# Mutational analysis of a minibinder against a death-on-curing family toxin

The target was a type II toxin-antitoxin system death-on-curing family toxin from Actinomycetes.

Target sequence: MLHLTAEELIHIANRATDTTVGVRDAGLLESAAARPQTSVFGQDAYPDLVTKAPALTQSIVGNHALVDGNKRLGLGALIAFLGSTATP

Starting minibinder: SVAGALLQILNFILSVITDIPVTKREYKMLIIILNRIAKMVSPGVARVTRQIINILKELEKGGKSKKQKKRLFRKFDRLVKKLDRVIRRENQ

All structures were computer models, and the binding effects were predicted from them rather than measured.

## 1. V2M

Predicted binding by the V2M variant resembled that of the running best, at this stage the starting sequence. V2, at the beginning of the binder's first helix, lay against target P47. The longer methionine also reached target V50 and T51, without evident benefit, and was not retained.

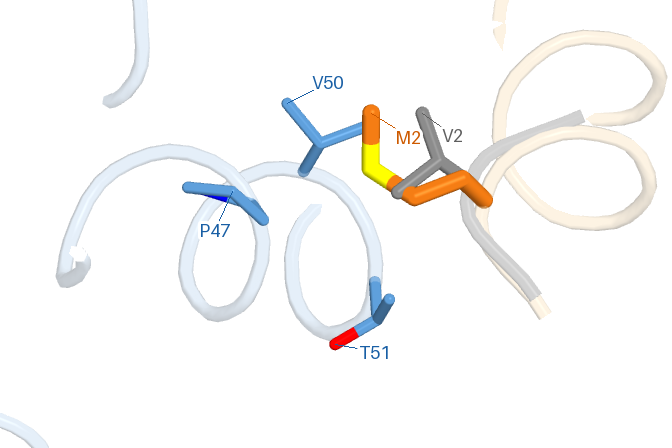
V2M beside target P47, V50 and T51, with the old side chain in gray, the new one in orange and target residues in blue. Each close-up shows one of several predicted models, with close polar atoms joined by dashes; the text goes by what most predictions agree on, which may be fewer bonds.

## 2. F12H

When F12H was introduced, predicted binding was essentially unchanged. F12, in the first helix, contacted target T57, G74, L75 and L78. The smaller, more polar histidine ring kept T57 and G74 but lost the leucines. A new hydrogen bond from binder S15 to target K71 may have compensated. F12 was kept.

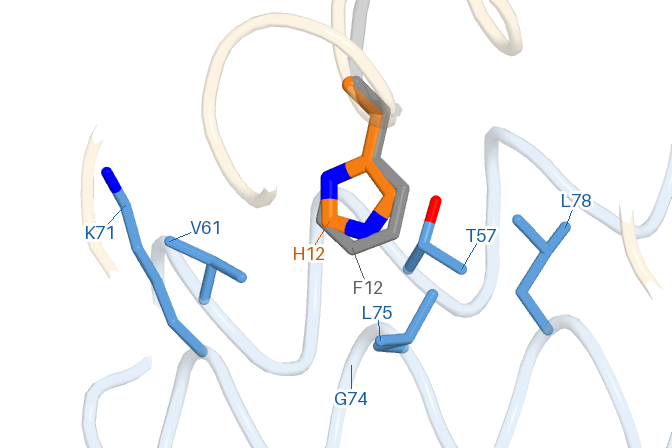
F12H with target T57, V61, K71, G74, L75 and L78.

## 3. E26W and M29L

Compared with the running best, E26W with M29L was computed to be roughly equivalent. In the second helix, tryptophan extended E26's contacts with target L75 and I79 to A16, R72 and G76, while leucine met I79 as M29 had. The backbone hydrogen bond from binder P21 to target R72 disappeared. The broader coverage brought no net gain, and neither mutation was kept.

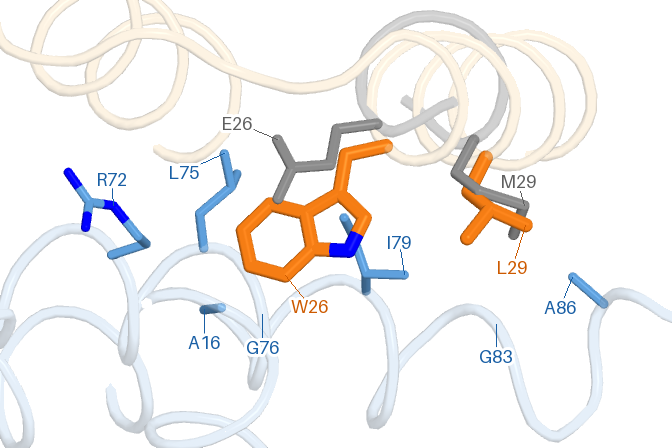
E26W and M29L with target A16, R72, L75, G76, I79, G83 and A86.

## 4. E26V

With E26V in place, the binder was expected to bind about as before. Valine preserved the contacts with target L75 and I79, although binder P21 again lost its hydrogen bond. In this background, position 26 apparently needed no charge. The running best was unchanged.

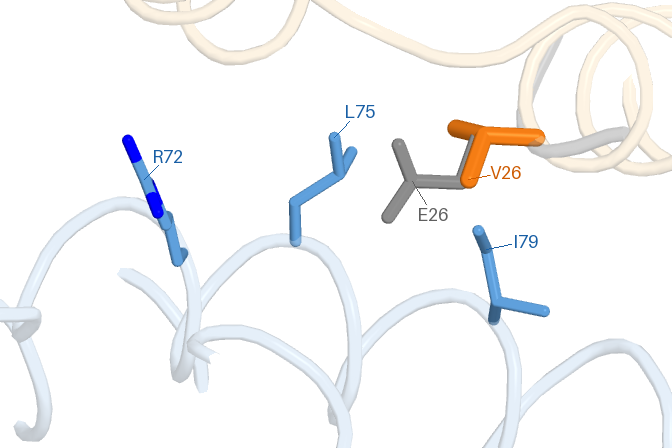
E26V with target R72, L75 and I79.

## 5. V2M and R36I

Together, V2M and R36I favored predicted binding, and this design became the running best. M2 contacted target V50 in place of P47. In the second helix, R36 had rested against target Y46 and T85 and hydrogen-bonded to T85; isoleucine exchanged these interactions for a nonpolar contact with A86. Because V2M alone had been neutral, R36I probably contributed, perhaps by sparing the cost of desolvating a charge, but it was never tested alone.

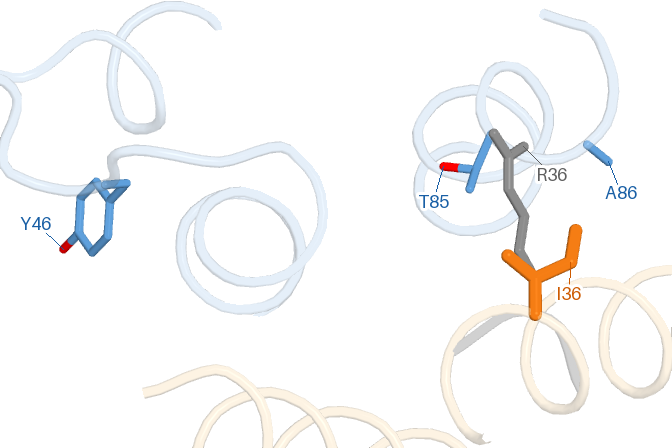
R36I with target Y46, T85 and A86.

## 6. A5G

Predicted binding by the A5G variant far surpassed that of the running best, which it replaced. A5, in the first helix, had pressed against target V50, T51 and P54, whereas glycine only grazed them. Binder I9 gained a contact with target V50, and binder I13 one with target L78. Glycine usually destabilizes helices, but removing the methyl group may have let this helix seat more snugly.

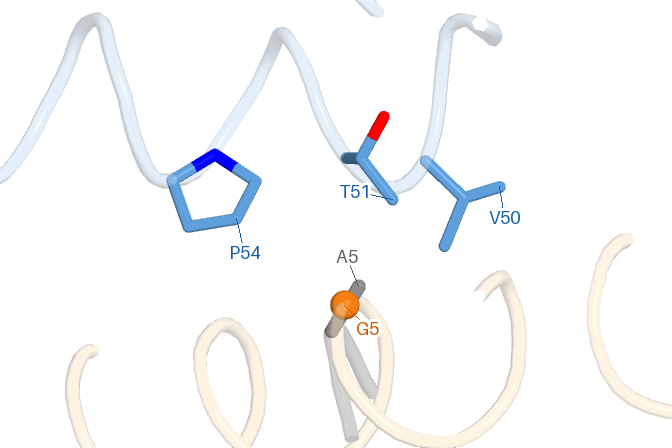
A5G with target V50, T51 and P54.

## 7. G5L and I37W

Introducing G5L and I37W greatly weakened predicted binding, and both were discarded. Leucine contacted target Y46 rather than the surface glycine had faced. In the second helix, I37 had touched target V50; tryptophan added P54 and a hydrogen bond to the V50 backbone. Binder M2 and I9 both lost target V50. Crowding there plausibly shifted the binder, although neither mutation could be singled out.

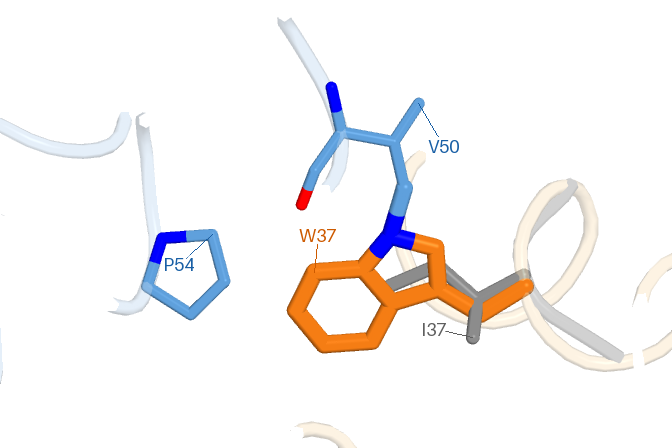
I37W with target V50 and P54, with the old binder superimposed on the new pose.

## 8. I20V and L30F

Relative to the running best, I20V with L30F was predicted to bind less well and was not retained. I20, in the loop between the helices, had contacted target K71 and R72, but valine reached only R72. In the second helix, phenylalanine added target I79 to L30's contact with L75, while binder I9 and I13 lost target L78. Either the shorter loop residue or the bulkier ring could have been responsible.

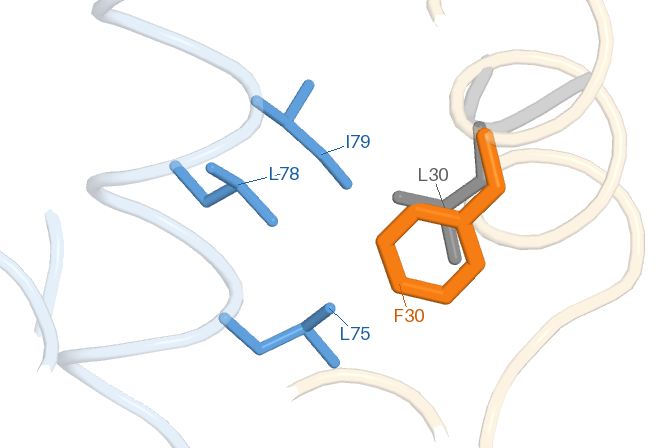
L30F with target L75, L78 and I79.

## 9. D19E and M29V

Carrying D19E and M29V, the binder was expected to hold the target about as tightly as before. At the end of the first helix, glutamate preserved D19's salt bridge to target K71, and valine maintained M29's contact with target I79. Both positions seemed tolerant of a change in length that conserved their chemistry. Neither mutation was carried forward.

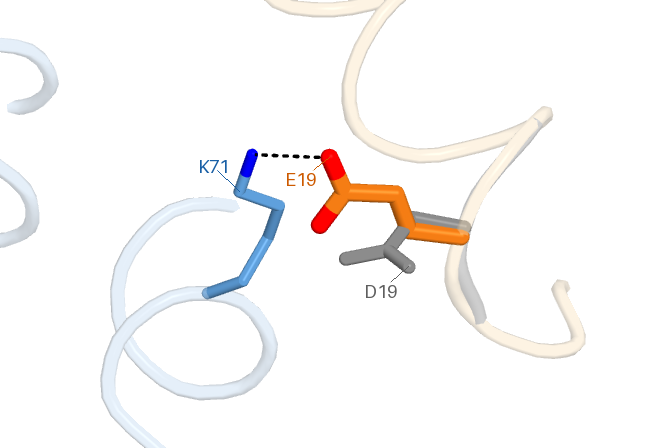
D19E with target K71.

## 10. L30Y

L30Y strongly disfavored predicted binding and was discarded. Whereas leucine had contacted only target L75, tyrosine also reached L78 and I79 and hydrogen-bonded to the L75 backbone. However, binder I13, I20 and I33 lost target L78, K71 and G83, respectively. A large ring with a polar hydroxyl may have fitted this nonpolar patch poorly and displaced neighboring side chains.

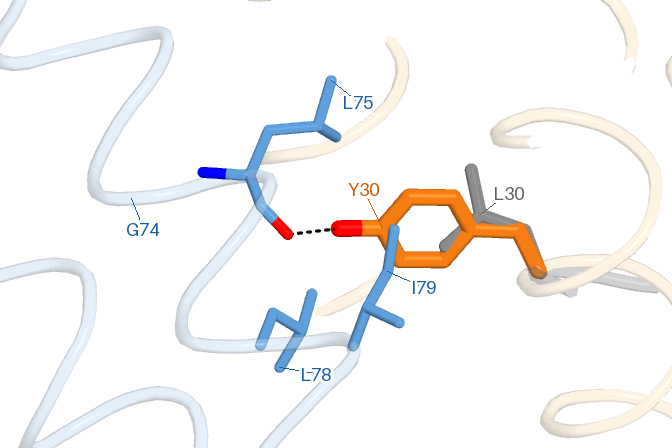
L30Y with target G74, L75, L78 and I79.

## 11. I37T

Predicted binding by the I37T variant was similar to that of the running best. Threonine, branched like isoleucine but smaller and more polar, maintained the contact with target V50. A compact side chain therefore seemed sufficient, even one bearing a hydroxyl. I37 was kept.

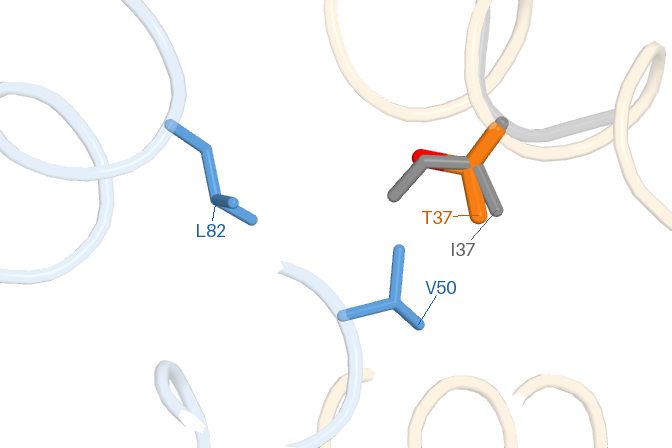
I37T with target V50 and L82.

## 12. Q8F and I9L

When Q8F and I9L were introduced into the first helix, predicted binding weakened, and neither was kept. Phenylalanine added target T57 and Q58 to Q8's contact with P54. Leucine retained target P54 and L78 but lost I9's contacts with V50 and A53. Binder I13 also lost target L78. Isoleucine's shape may have suited this surface better, but the effects of the mutations were not separated.

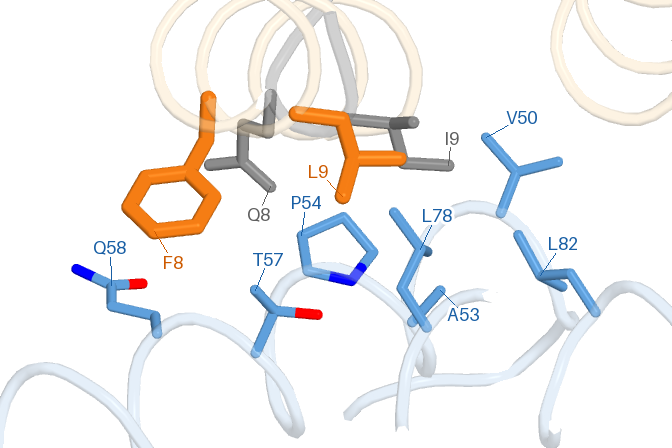
Q8F and I9L with target V50, A53, P54, T57, Q58, L78 and L82.

## 13. R25A

The R25A variant was computed to be about equal to the running best. Neither arginine nor alanine at this second-helix position made a persistent contact with the target, which probably explained the indifference. R25 was kept.

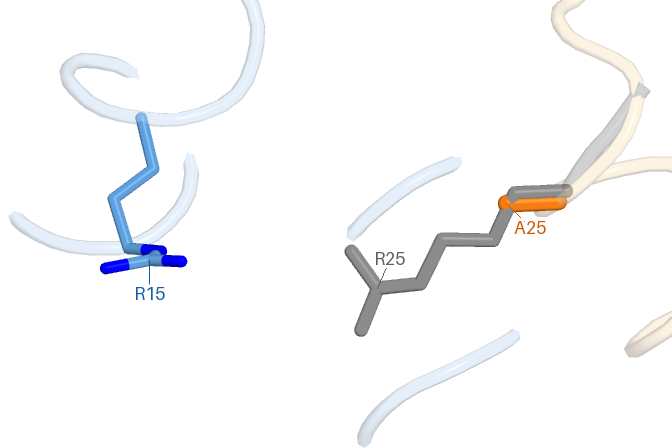
R25A with target R15.

## 14. I20V

With I20V alone, the binder was predicted to bind more loosely, so I20 was retained. Valine again kept target R72 and lost K71, and binder I36 lost target A86. Isoleucine's extra carbon may have helped cover the aliphatic stems of K71 and R72. This mutation could have accounted for the decline in design 8, leaving the effect of L30F uncertain.

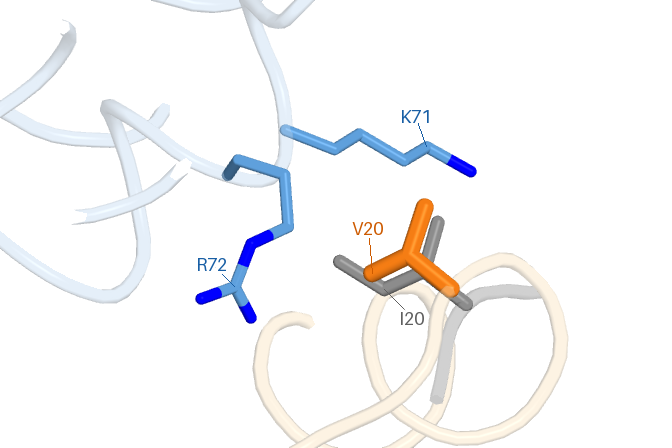
I20V with target K71 and R72.

## 15. D19E and E26L

Combining D19E and E26L strongly disfavored predicted binding, and the pair was discarded. E19 preserved the salt bridge to target K71. In the running best, E26 formed a salt bridge to target R72 that the starting model had lacked. Leucine kept target L75 and I79 but could not pair with R72, and binder P21 lost its backbone hydrogen bond to that residue.

Because D19E had been tolerated in design 9, E26L was the likelier cause. The earlier substitutions at position 26 had no salt bridge to break, which could explain their neutrality.

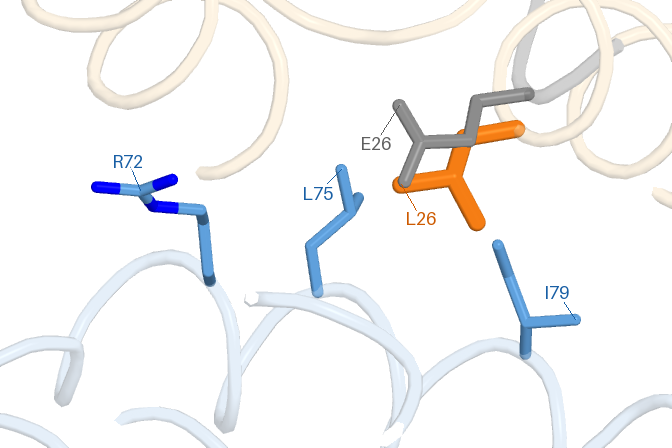
E26L with target R72, L75 and I79.

## 16. S15K and E26N

Predicted binding by the variant with S15K and E26N trailed that of the running best, which stayed in place. S15, in the first helix, had only brushed target K71; lysine placed a like charge beside it. Asparagine kept target L75 and I79, but the links from binder positions 26 and 21 to target R72 were both lost. Repulsion, the missing salt bridge or both could have contributed.

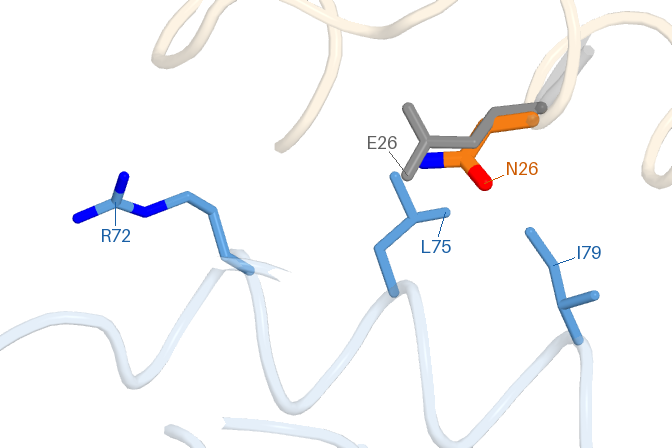
E26N with target R72, L75 and I79.

## 17. P21M

Introducing P21M into the loop left predicted binding essentially unchanged, and it was not retained. The hydrogen bond to target R72 survived, as befitted an interaction made through the backbone. Binder I20 lost target K71 without evident penalty, so that contact alone did not explain the effect of I20V.

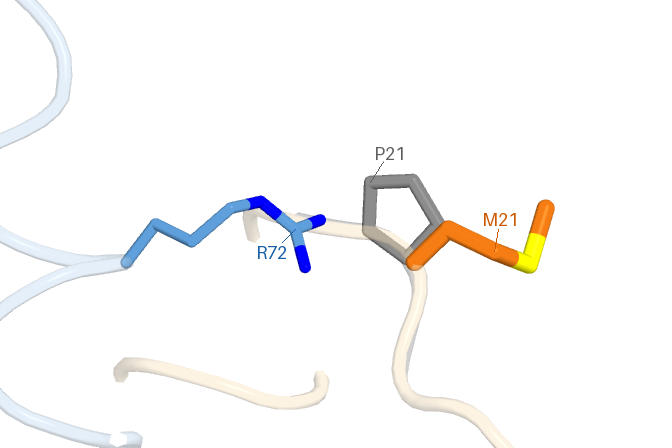
P21M with target R72.

## 18. G5Y and F12S

Against the running best, G5Y with F12S was predicted to bind far more weakly and was discarded. Tyrosine lay against target V50, T51 and P54, where glycine had left room. Serine kept none of F12's contacts, and binder I9 lost target V50, A53 and L78. Bulk at position 5 may have held the helix away, while serine, unlike histidine, left no ring against target T57 and G74. Their separate contributions remained unknown.

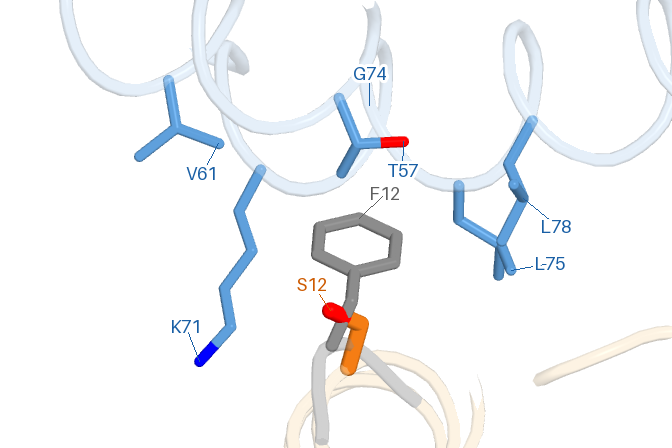
F12S with target T57, V61, K71, G74, L75 and L78.

## What the predictions favored

The best overall was design 6, carrying V2M, A5G and R36I. Its modelled interface was of high confidence, and its predicted binding far exceeded that of the starting minibinder.

Final sequence: SMAGGLLQILNFILSVITDIPVTKREYKMLIIILNIIAKMVSPGVARVTRQIINILKELEKGGKSKKQKKRLFRKFDRLVKKLDRVIRRENQ

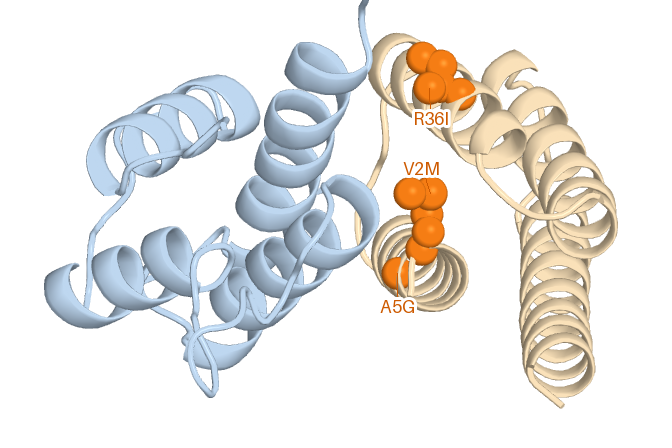
The final complex, with the target in pale blue, the binder in pale orange and side chains differing from the start as orange spheres.

The predictions favored a close, largely nonpolar fit against the target's helices. In the binder's first helix, this meant glycine at position 5 facing target V50, T51 and P54, isoleucines at 9 and 13 against target L78, and a ring at 12 against target T57 and G74. In the second helix, leucine at 30 met target L75, isoleucine at 36 met target A86, and a compact residue at 37 met target V50.

Around target K71 and R72, the favored designs kept acidic residues at binder positions 19 and 26 and isoleucine at 20. Binder positions 21, 25 and 29 tolerated the substitutions tried.

The predictions argued against tyrosine at binder position 30 and valine at 20. Less certainly, because these came in pairs, they disfavored bulk at 5 or 37, Q8F with I9L, serine at 12, lysine at 15 and loss of the acid at 26 once it paired with target R72. Additional contacts made by a larger side chain did not by themselves improve predicted binding.